Side-chain substitutions in a minibinder against KaiB

The target is KaiB, a protein of the cyanobacterial circadian clock and related bacterial systems. Its site combines an exposed loop backbone, a largely nonpolar patch and two flanking lysines. The binder is a 64-residue miniprotein. All structures and effects on binding described here are computed estimates, and none has been measured.

Target sequence: MSDDKGLEKGQAPDEGAEADLDPNHYHLRLYVAGQTAKSLAATANLRRFCEEHLAGRYDIEVIDLMKNPKLAAGDQILAIPTLVRRLPSPLKRIIGDLSNTEKVLVGLDIRPKDAP

Starting binder sequence: SVVLEFELRIGGETYRFIVEDEEDLEDLEQIIRALVEQTGEPPEEVYRRFERFKRRFRRLLRRQ

The two are predicted to dock like this:
């Protein structure tokens, strides 16, 4: 007899079920190359942008391509750095250091919180 | 300004990168080396193509 069962196995998610993702929550991925000045600036600019415009409704995954280069694979093209909005669908991409707030707002198609 | 794309195929995957300046070339070179190490494939064609790409990009930069 093992003492292994602290966890109820969750139901396998049904791809057609309402596994609702909050359409006002933004899942962002920032691709960088190490600790270069451009990469650090893009990261700082992104965090400031998200706190100003997306407070409470974002998460950021920073992908360092020096450590995990295979994550650059696929049907995408990356500058260094590149910001990708993974959700809400569809994917949106912005290239550069993210210093221009208006371009980031437009490029990510940011919707006002509680829009009618 | 000069903006070029570099494409490589290694480990059954395709990677596409935009290069706008010399710092991008240096970053991309390190990313390519990491890909070679992680896939373990013989990368001679990838390195040859990247060296050719670097020469082309640098030539175009000098004309700016």
């Amino acid at each position: 007899m093992s003492d292994d069962k602290g966890l109820e196995k969750g139901q396998a998610p049904d791809e057609g079920a309402e596994a609702d993702l909050d359409p006002n929550h933004y899942h962002l991925r920032l691709y960088v190359a190490g600790q270069t000045a451009k990469s650090l600036a893009a990261t700082a600019n992104l965090r400031r942008f998200c706190e100003e415009h997306l407070a409470g409704r974002y998460d950021i995954e920073v992908i360092d391509l020096m450590k995990n280069p295979k994550l650059a694979a696929g049907d995408q093209i990356l500058a260094i750095p590149t910001l990708v909005r993974r959700l809400p669908s569809p994917l949106k991409r912005i290239i550069g250091d993210l210093s221009n707030t208006e371009k980031v707002l437009v490029g990510l198609d940011i919707r006002p919180k509680d829009a009618p | 300004s000069v903006v070029l794309e570099f494409e490589l195929r290694i480990g059954g995957e395709t990677y596409r990168f935009i290069v706008e300046d010399e710092e991008d070339l240096e970053d991309l070179e390190q990313i390519i080396r990491a890909l070679v190490e992680q896939t373990g494939e013989p990368p001679e064609e990838v390195y040859r193509r990247f060296e050719r790409f670097k020469r082309r990009f640098r030539r175009l930069l000098r004309r700016q």

The binder's second strand runs along the target loop, making backbone hydrogen bonds with Gly74 and Leu78. Its first helix covers target Leu65, Met66, Pro69 and Ile80. At one edge, binder Asp21 and Asp24 form salt bridges with target Lys38; at the other, binder Tyr15 and Leu35 lie against target Lys70. Each step modifies the current lead, the best design so far, and its substitutions are kept only if it comes out ahead.

1. Glu13Lys comes out far behind the starting design in the prediction. Binder Glu13, on the second strand, rests against target Ala73, whereas the lysine variant cannot be placed reliably on KaiB. The reversed charge may be unwelcome near target Lys70.

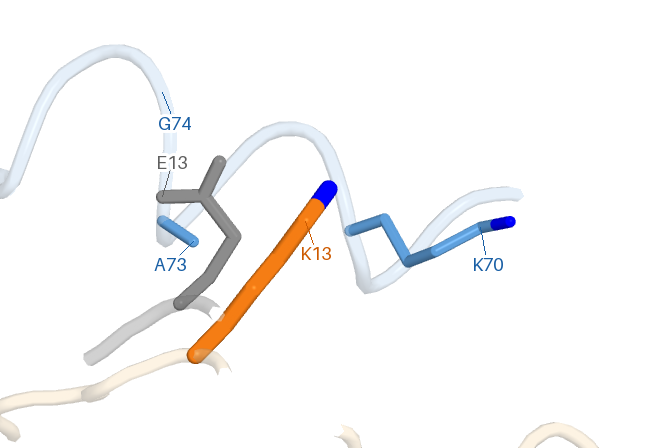
Glu13Lys near target Lys70, Ala73 and Gly74, with the old side chain gray, the new one orange and target residues blue. Only one of the repeated predictions is pictured each time, with dashes for its possible hydrogen bonds; the discussion ignores those that don't recur across predictions.

2. With Glu13Arg, the prediction puts the design far behind. The contact with target Ala73 gives way to an uncertain binding arrangement. Two differently shaped cations now fare alike, which suggests that charge is the difficulty.

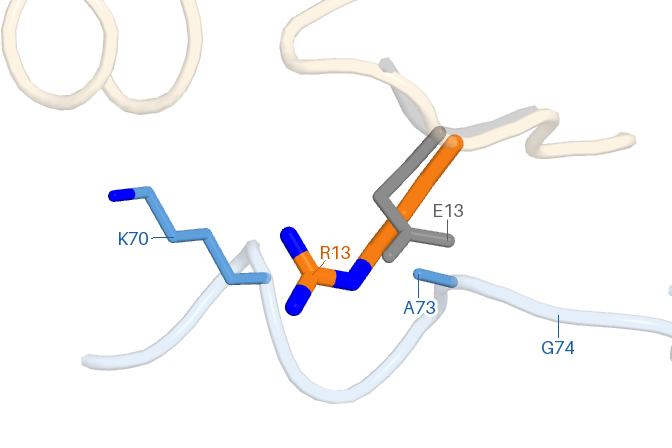
Glu13Arg overlaid on the earlier design's pose, beside target Lys70, Ala73 and Gly74.

3. Ile18Leu comes out behind in the prediction. Either residue at this second-strand position touches target Ile77 and Ala79 and keeps the backbone hydrogen bond with Leu78, so the contacts do not explain the loss. Isoleucine's β-branched shape generally suits strands better, which may contribute.

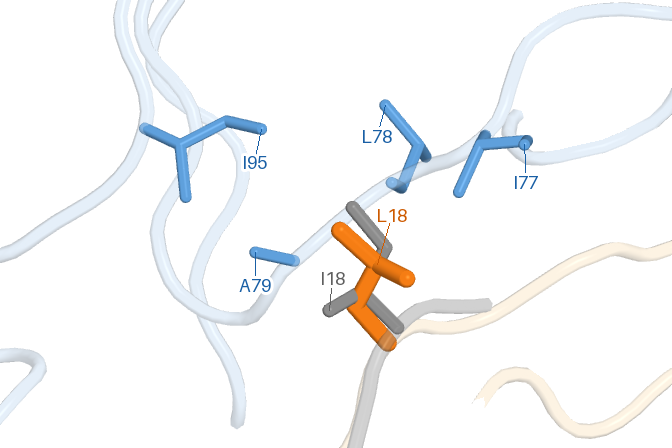
Ile18Leu with target Ile77, Leu78, Ala79 and Ile95.

4. Ile18Leu + Glu20Phe comes out ahead in the prediction and becomes the current lead. Leu18 preserves the contacts of Ile18. In the binder's adjoining loop, Glu20 has no lasting partner, but Phe20 reaches target Ile95. Since Leu18 alone is unfavorable, the gain probably comes from the ring covering this nonpolar side chain. It comes even though binder Arg16 loses a hydrogen bond to the backbone of target Gly74.

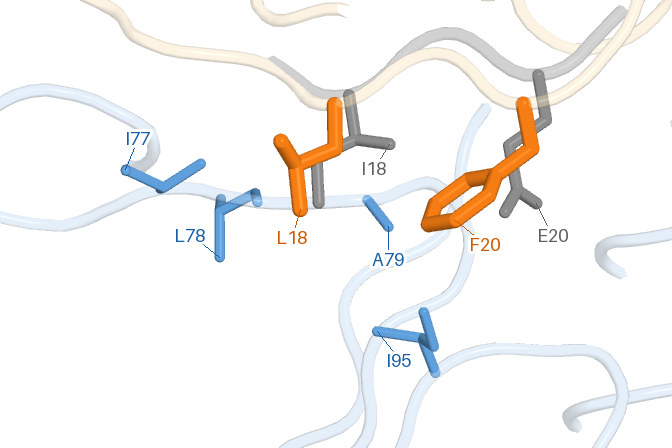
Ile18Leu + Glu20Phe with target Ile77, Leu78, Ala79 and Ile95.

5. Glu13Arg, made on the new lead, falls behind in the prediction. Arginine lies against target Ala73 just as glutamate does. The unchanged contact offers no explanation, though repulsion from target Lys70 remains plausible.

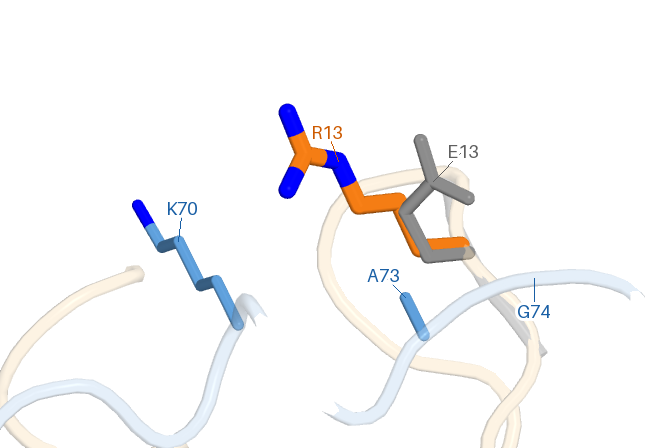
Glu13Arg beside target Lys70, Ala73 and Gly74.

6. The prediction places Glu13Gln + Gln30Leu far behind. Gln13 still touches target Ala73, and Leu30, on the first helix, inherits the contact with target Met66. One substitution removes a charge and the other a polar amide, but the contacts do not account for the loss, and neither can be blamed alone.

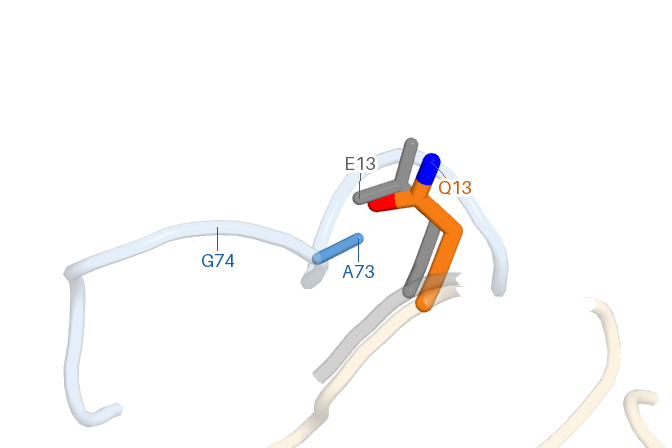
Glu13Gln beside target Ala73 and Gly74.

7. Glu5Asp + Asp27Asn ends up behind in the prediction. The shorter Asp5, on the first strand, still meets target Ile77. In the current lead, Asp27 of the first helix touches target Ala33 and forms a salt bridge with Lys38; asparagine retains only the Ala33 contact. Keeping a polar group of the same size without its ionic partner may be costly, although Asp5 could also contribute.

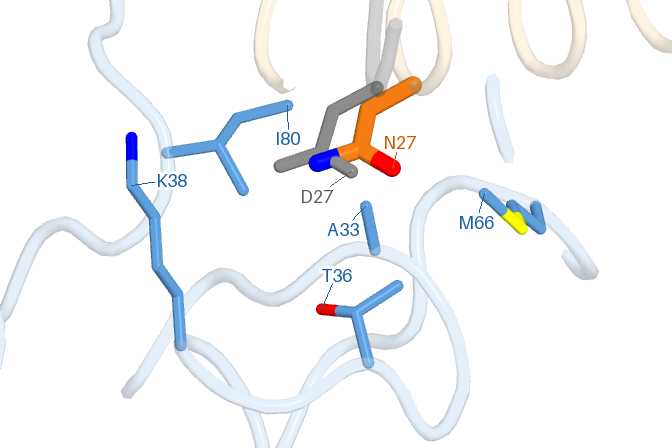
Asp27Asn among target Ala33, Thr36, Lys38, Met66 and Ile80.

8. For Glu23Ile + Leu35Pro, the predicted result is far behind the current lead. Both positions are on the first helix, where Glu23 meets target Lys38 and Leu35 covers target Pro69 and Lys70. The variant has no dependable docking geometry. Proline tends to break helices and isoleucine removes an acid beside a lysine, so either could be responsible.

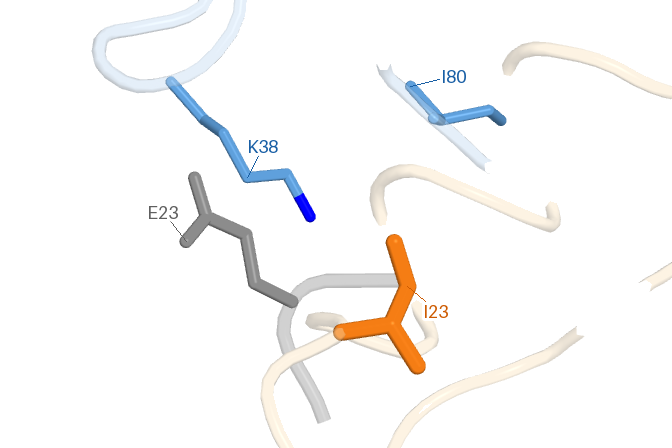
Glu23Ile overlaid on the earlier design's pose, with target Lys38 and Ile80.

9. Arg16Val + Ile31Val comes out far behind in the prediction. On the second strand, Arg16 lies along target Ile77 and pairs its backbone with Leu78, while Ile31 on the helix fits against target Leu65, Met66 and Ile80. With two valines the binder's placement becomes uncertain. The shorter side chains may leave these nonpolar surfaces poorly covered, but their separate effects are unknown.

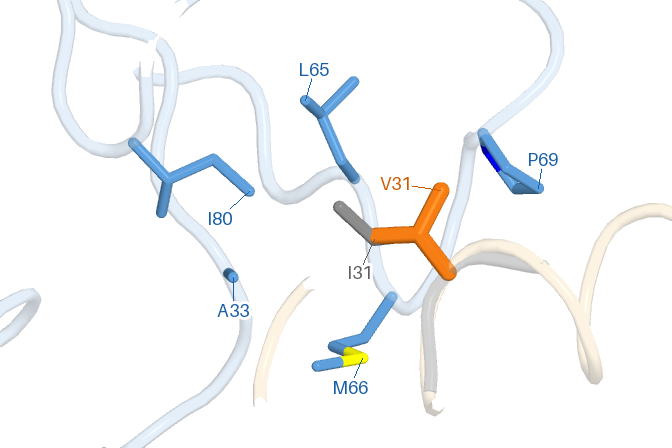
Ile31Val overlaid on the earlier design's pose, near target Leu65, Met66 and Ile80.

10. Glu5Ile + Ala34Phe leaves the design far behind in the prediction. In the current lead, Glu5 touches target Ile77, and Ala34 on the helix sits against target Pro69. No convincing complex emerges for the variant. A rigid ring may crowd the helix away from the target, though the change at position 5 cannot be excluded.

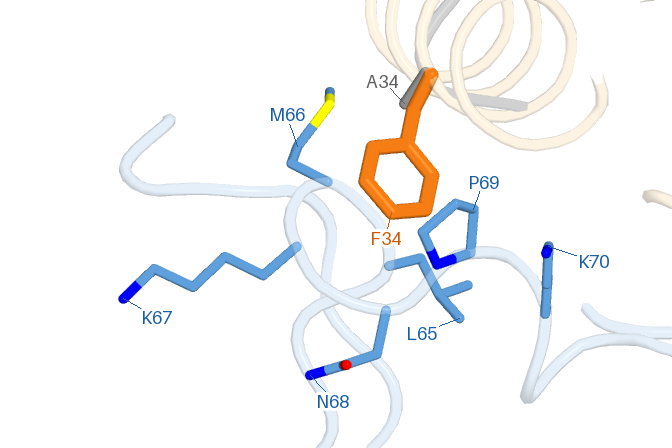
Ala34Phe overlaid on the earlier design's pose, with target Leu65 through Lys70.

11. In the prediction, Leu28Met + Gln30His lands far behind. Of these two helix residues, Leu28 has no persistent target contact and Gln30 leans on target Met66. The variant's position on KaiB is unresolved. Altered packing within the binder and a poor fit of histidine at Met66 are both possible.

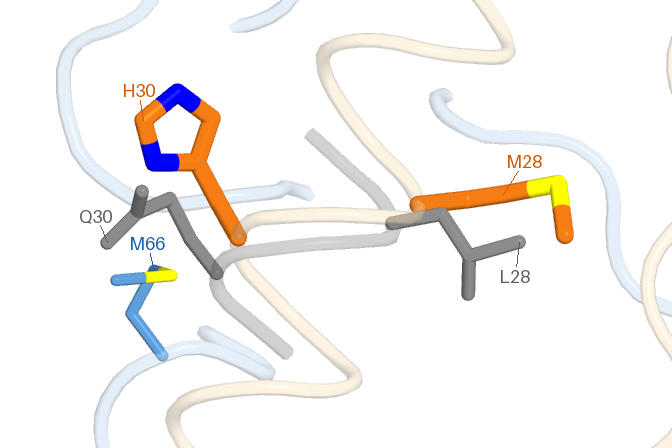
Leu28Met + Gln30His with target Met66.

12. Ala34Ile comes out about level in the prediction and is not kept. Isoleucine retains the contact with target Pro69 and adds one with Met66, while binder Gln38 loses its hydrogen bond to the backbone of target Lys67. The added packing and the lost bond may roughly cancel.

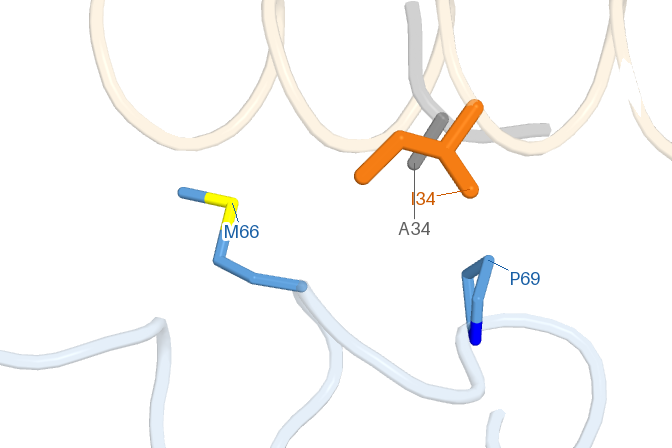
Ala34Ile with target Met66 and Pro69.

13. Glu13Ile + Ile31Trp falls far behind in the prediction. Glu13 touches target Ala73 and Ile31 sits against target Leu65, Met66 and Ile80, but their replacements yield no trustworthy arrangement. Tryptophan may be too large for that space, and the loss of the acid at position 13 may also matter.

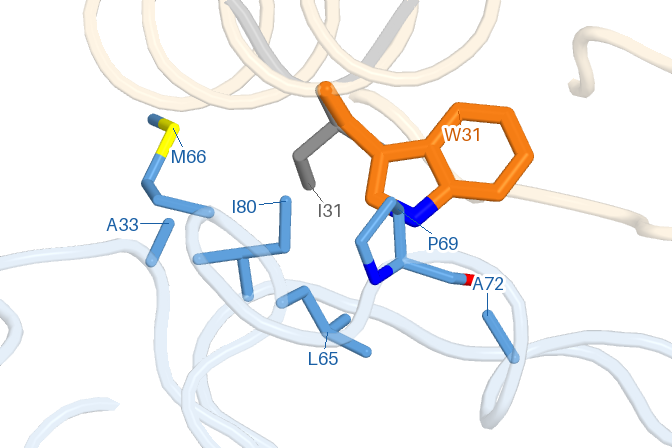
Ile31Trp overlaid on the earlier design's pose, near target Leu65, Met66, Pro69 and Ile80.

14. The pair Glu5Tyr + Phe17Tyr comes out behind in the prediction. Tyr5 keeps the contact with target Ile77. On the second strand, Phe17 presses against target Ala72, whereas Tyr17 only grazes it, along with Leu65, Pro69, Ile77 and Leu78. A hydroxyl may suit these nonpolar surroundings poorly, though its effect is not isolated. Binder Arg16 regains its hydrogen bond to target Gly74 and adds a salt bridge with Asp75, without making up the difference.

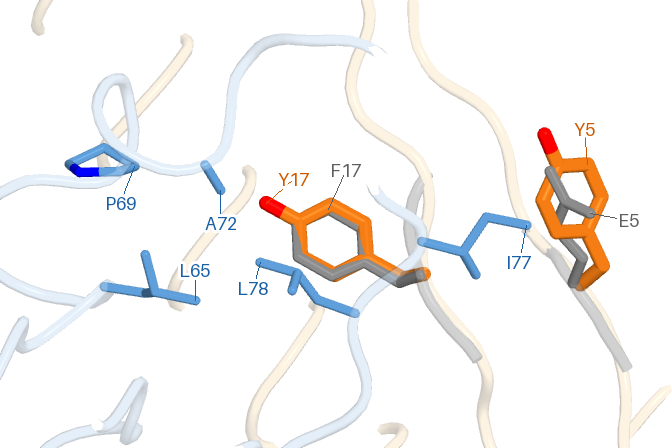
Glu5Tyr + Phe17Tyr with target Leu65, Pro69, Ala72, Ile77 and Leu78.

15. Ala34Asn puts the design far behind in the prediction. Alanine rests on target Pro69, while the asparagine variant has no well-defined placement. Since the similarly sized isoleucine is tolerated, polarity or asparagine's weak preference for helices is a likelier cause than bulk.

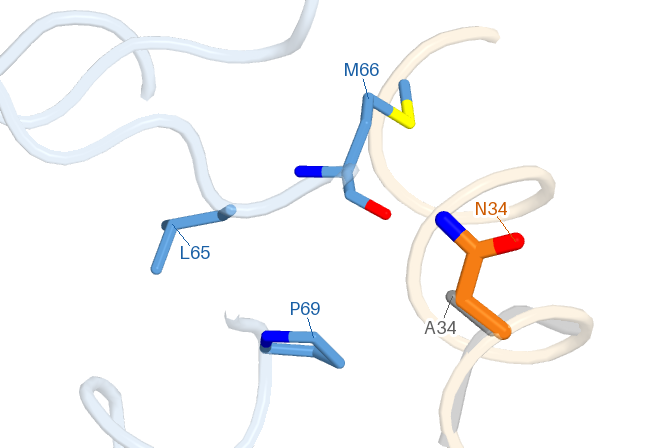
Ala34Asn overlaid on the earlier design's pose, with target Leu65, Met66 and Pro69.

16. Asp27Ala comes out far ahead in the prediction and becomes the current lead. The salt bridge from this position to target Lys38 disappears, and alanine only brushes target Ala33, Thr36, Met66 and Ile80. One helical turn away, however, binder Glu23 gains a contact with target Thr36 and a hydrogen bond to the backbone of Ala37. A small, helix-favoring residue probably lets the helix settle better and avoids burying a polar group. This also fits step 7, where asparagine gives up the salt bridge but stays polar and just as large.

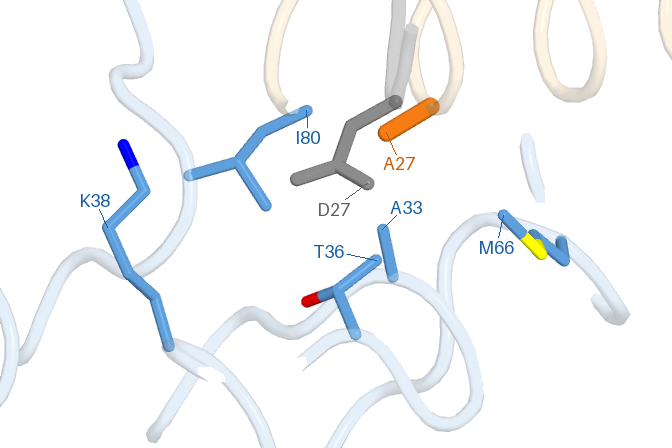
Asp27Ala among target Ala33, Thr36, Lys38, Met66 and Ile80.

17. Glu13Arg, now in the Ala27 background, comes out behind in the prediction. Both side chains touch target Ala73, so the contacts again leave the loss unexplained. Its recurrence in three backgrounds supports the inference that positive charge is unfavorable here.

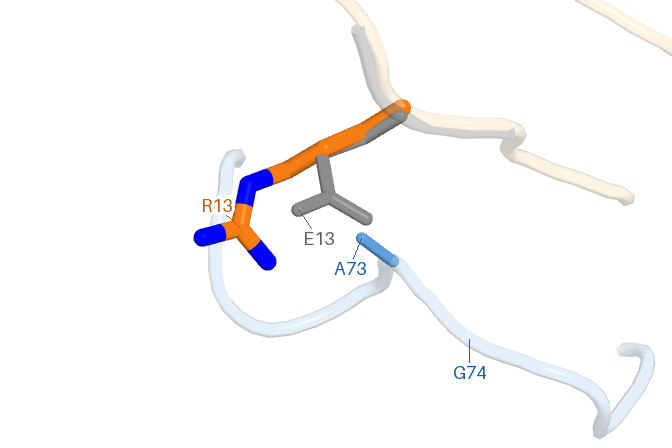
Glu13Arg beside target Ala73 and Gly74.

The best design overall is that of step 16, carrying Ile18Leu + Glu20Phe + Asp27Ala. It comes out far ahead of the start in the prediction, with a confidently modelled interface.

Final binder sequence: SVVLEFELRIGGETYRFLVFDEEDLEALEQIIRALVEQTGEPPEEVYRRFERFKRRFRRLLRRQ

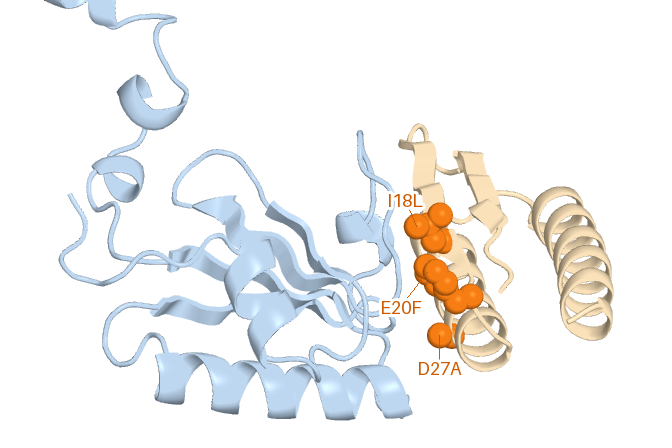
The final complex, with the target pale blue, the binder pale orange and the side chains from Ile18Leu + Glu20Phe + Asp27Ala as orange spheres.

The predictions favor a binder that pairs the backbone of positions 14, 16 and 18 with target Gly74 and Leu78, then covers the surrounding surface with nonpolar side chains. Binder Phe17 meets target Ala72, Leu18 meets Ile77 and Ala79, Ile31 meets Leu65, and Ala34 and Leu35 meet Pro69. A phenylalanine at binder position 20 extends this cover to target Ile95, while leucine at 18 shows no advantage of its own. Around target Lys38, the favored arrangement keeps acids at binder positions 21, 23 and 24 but has a small alanine at 27, even at the price of a salt bridge.

The predictions disfavor a positive charge at binder position 13 and asparagine at 34, where isoleucine is tolerated. Less certainly, because the evidence comes from paired substitutions, they also argue against shrinking or greatly enlarging Ile31, replacing Gln30, adding a hydroxyl to Phe17, placing a ring at 34 or putting proline in the first helix.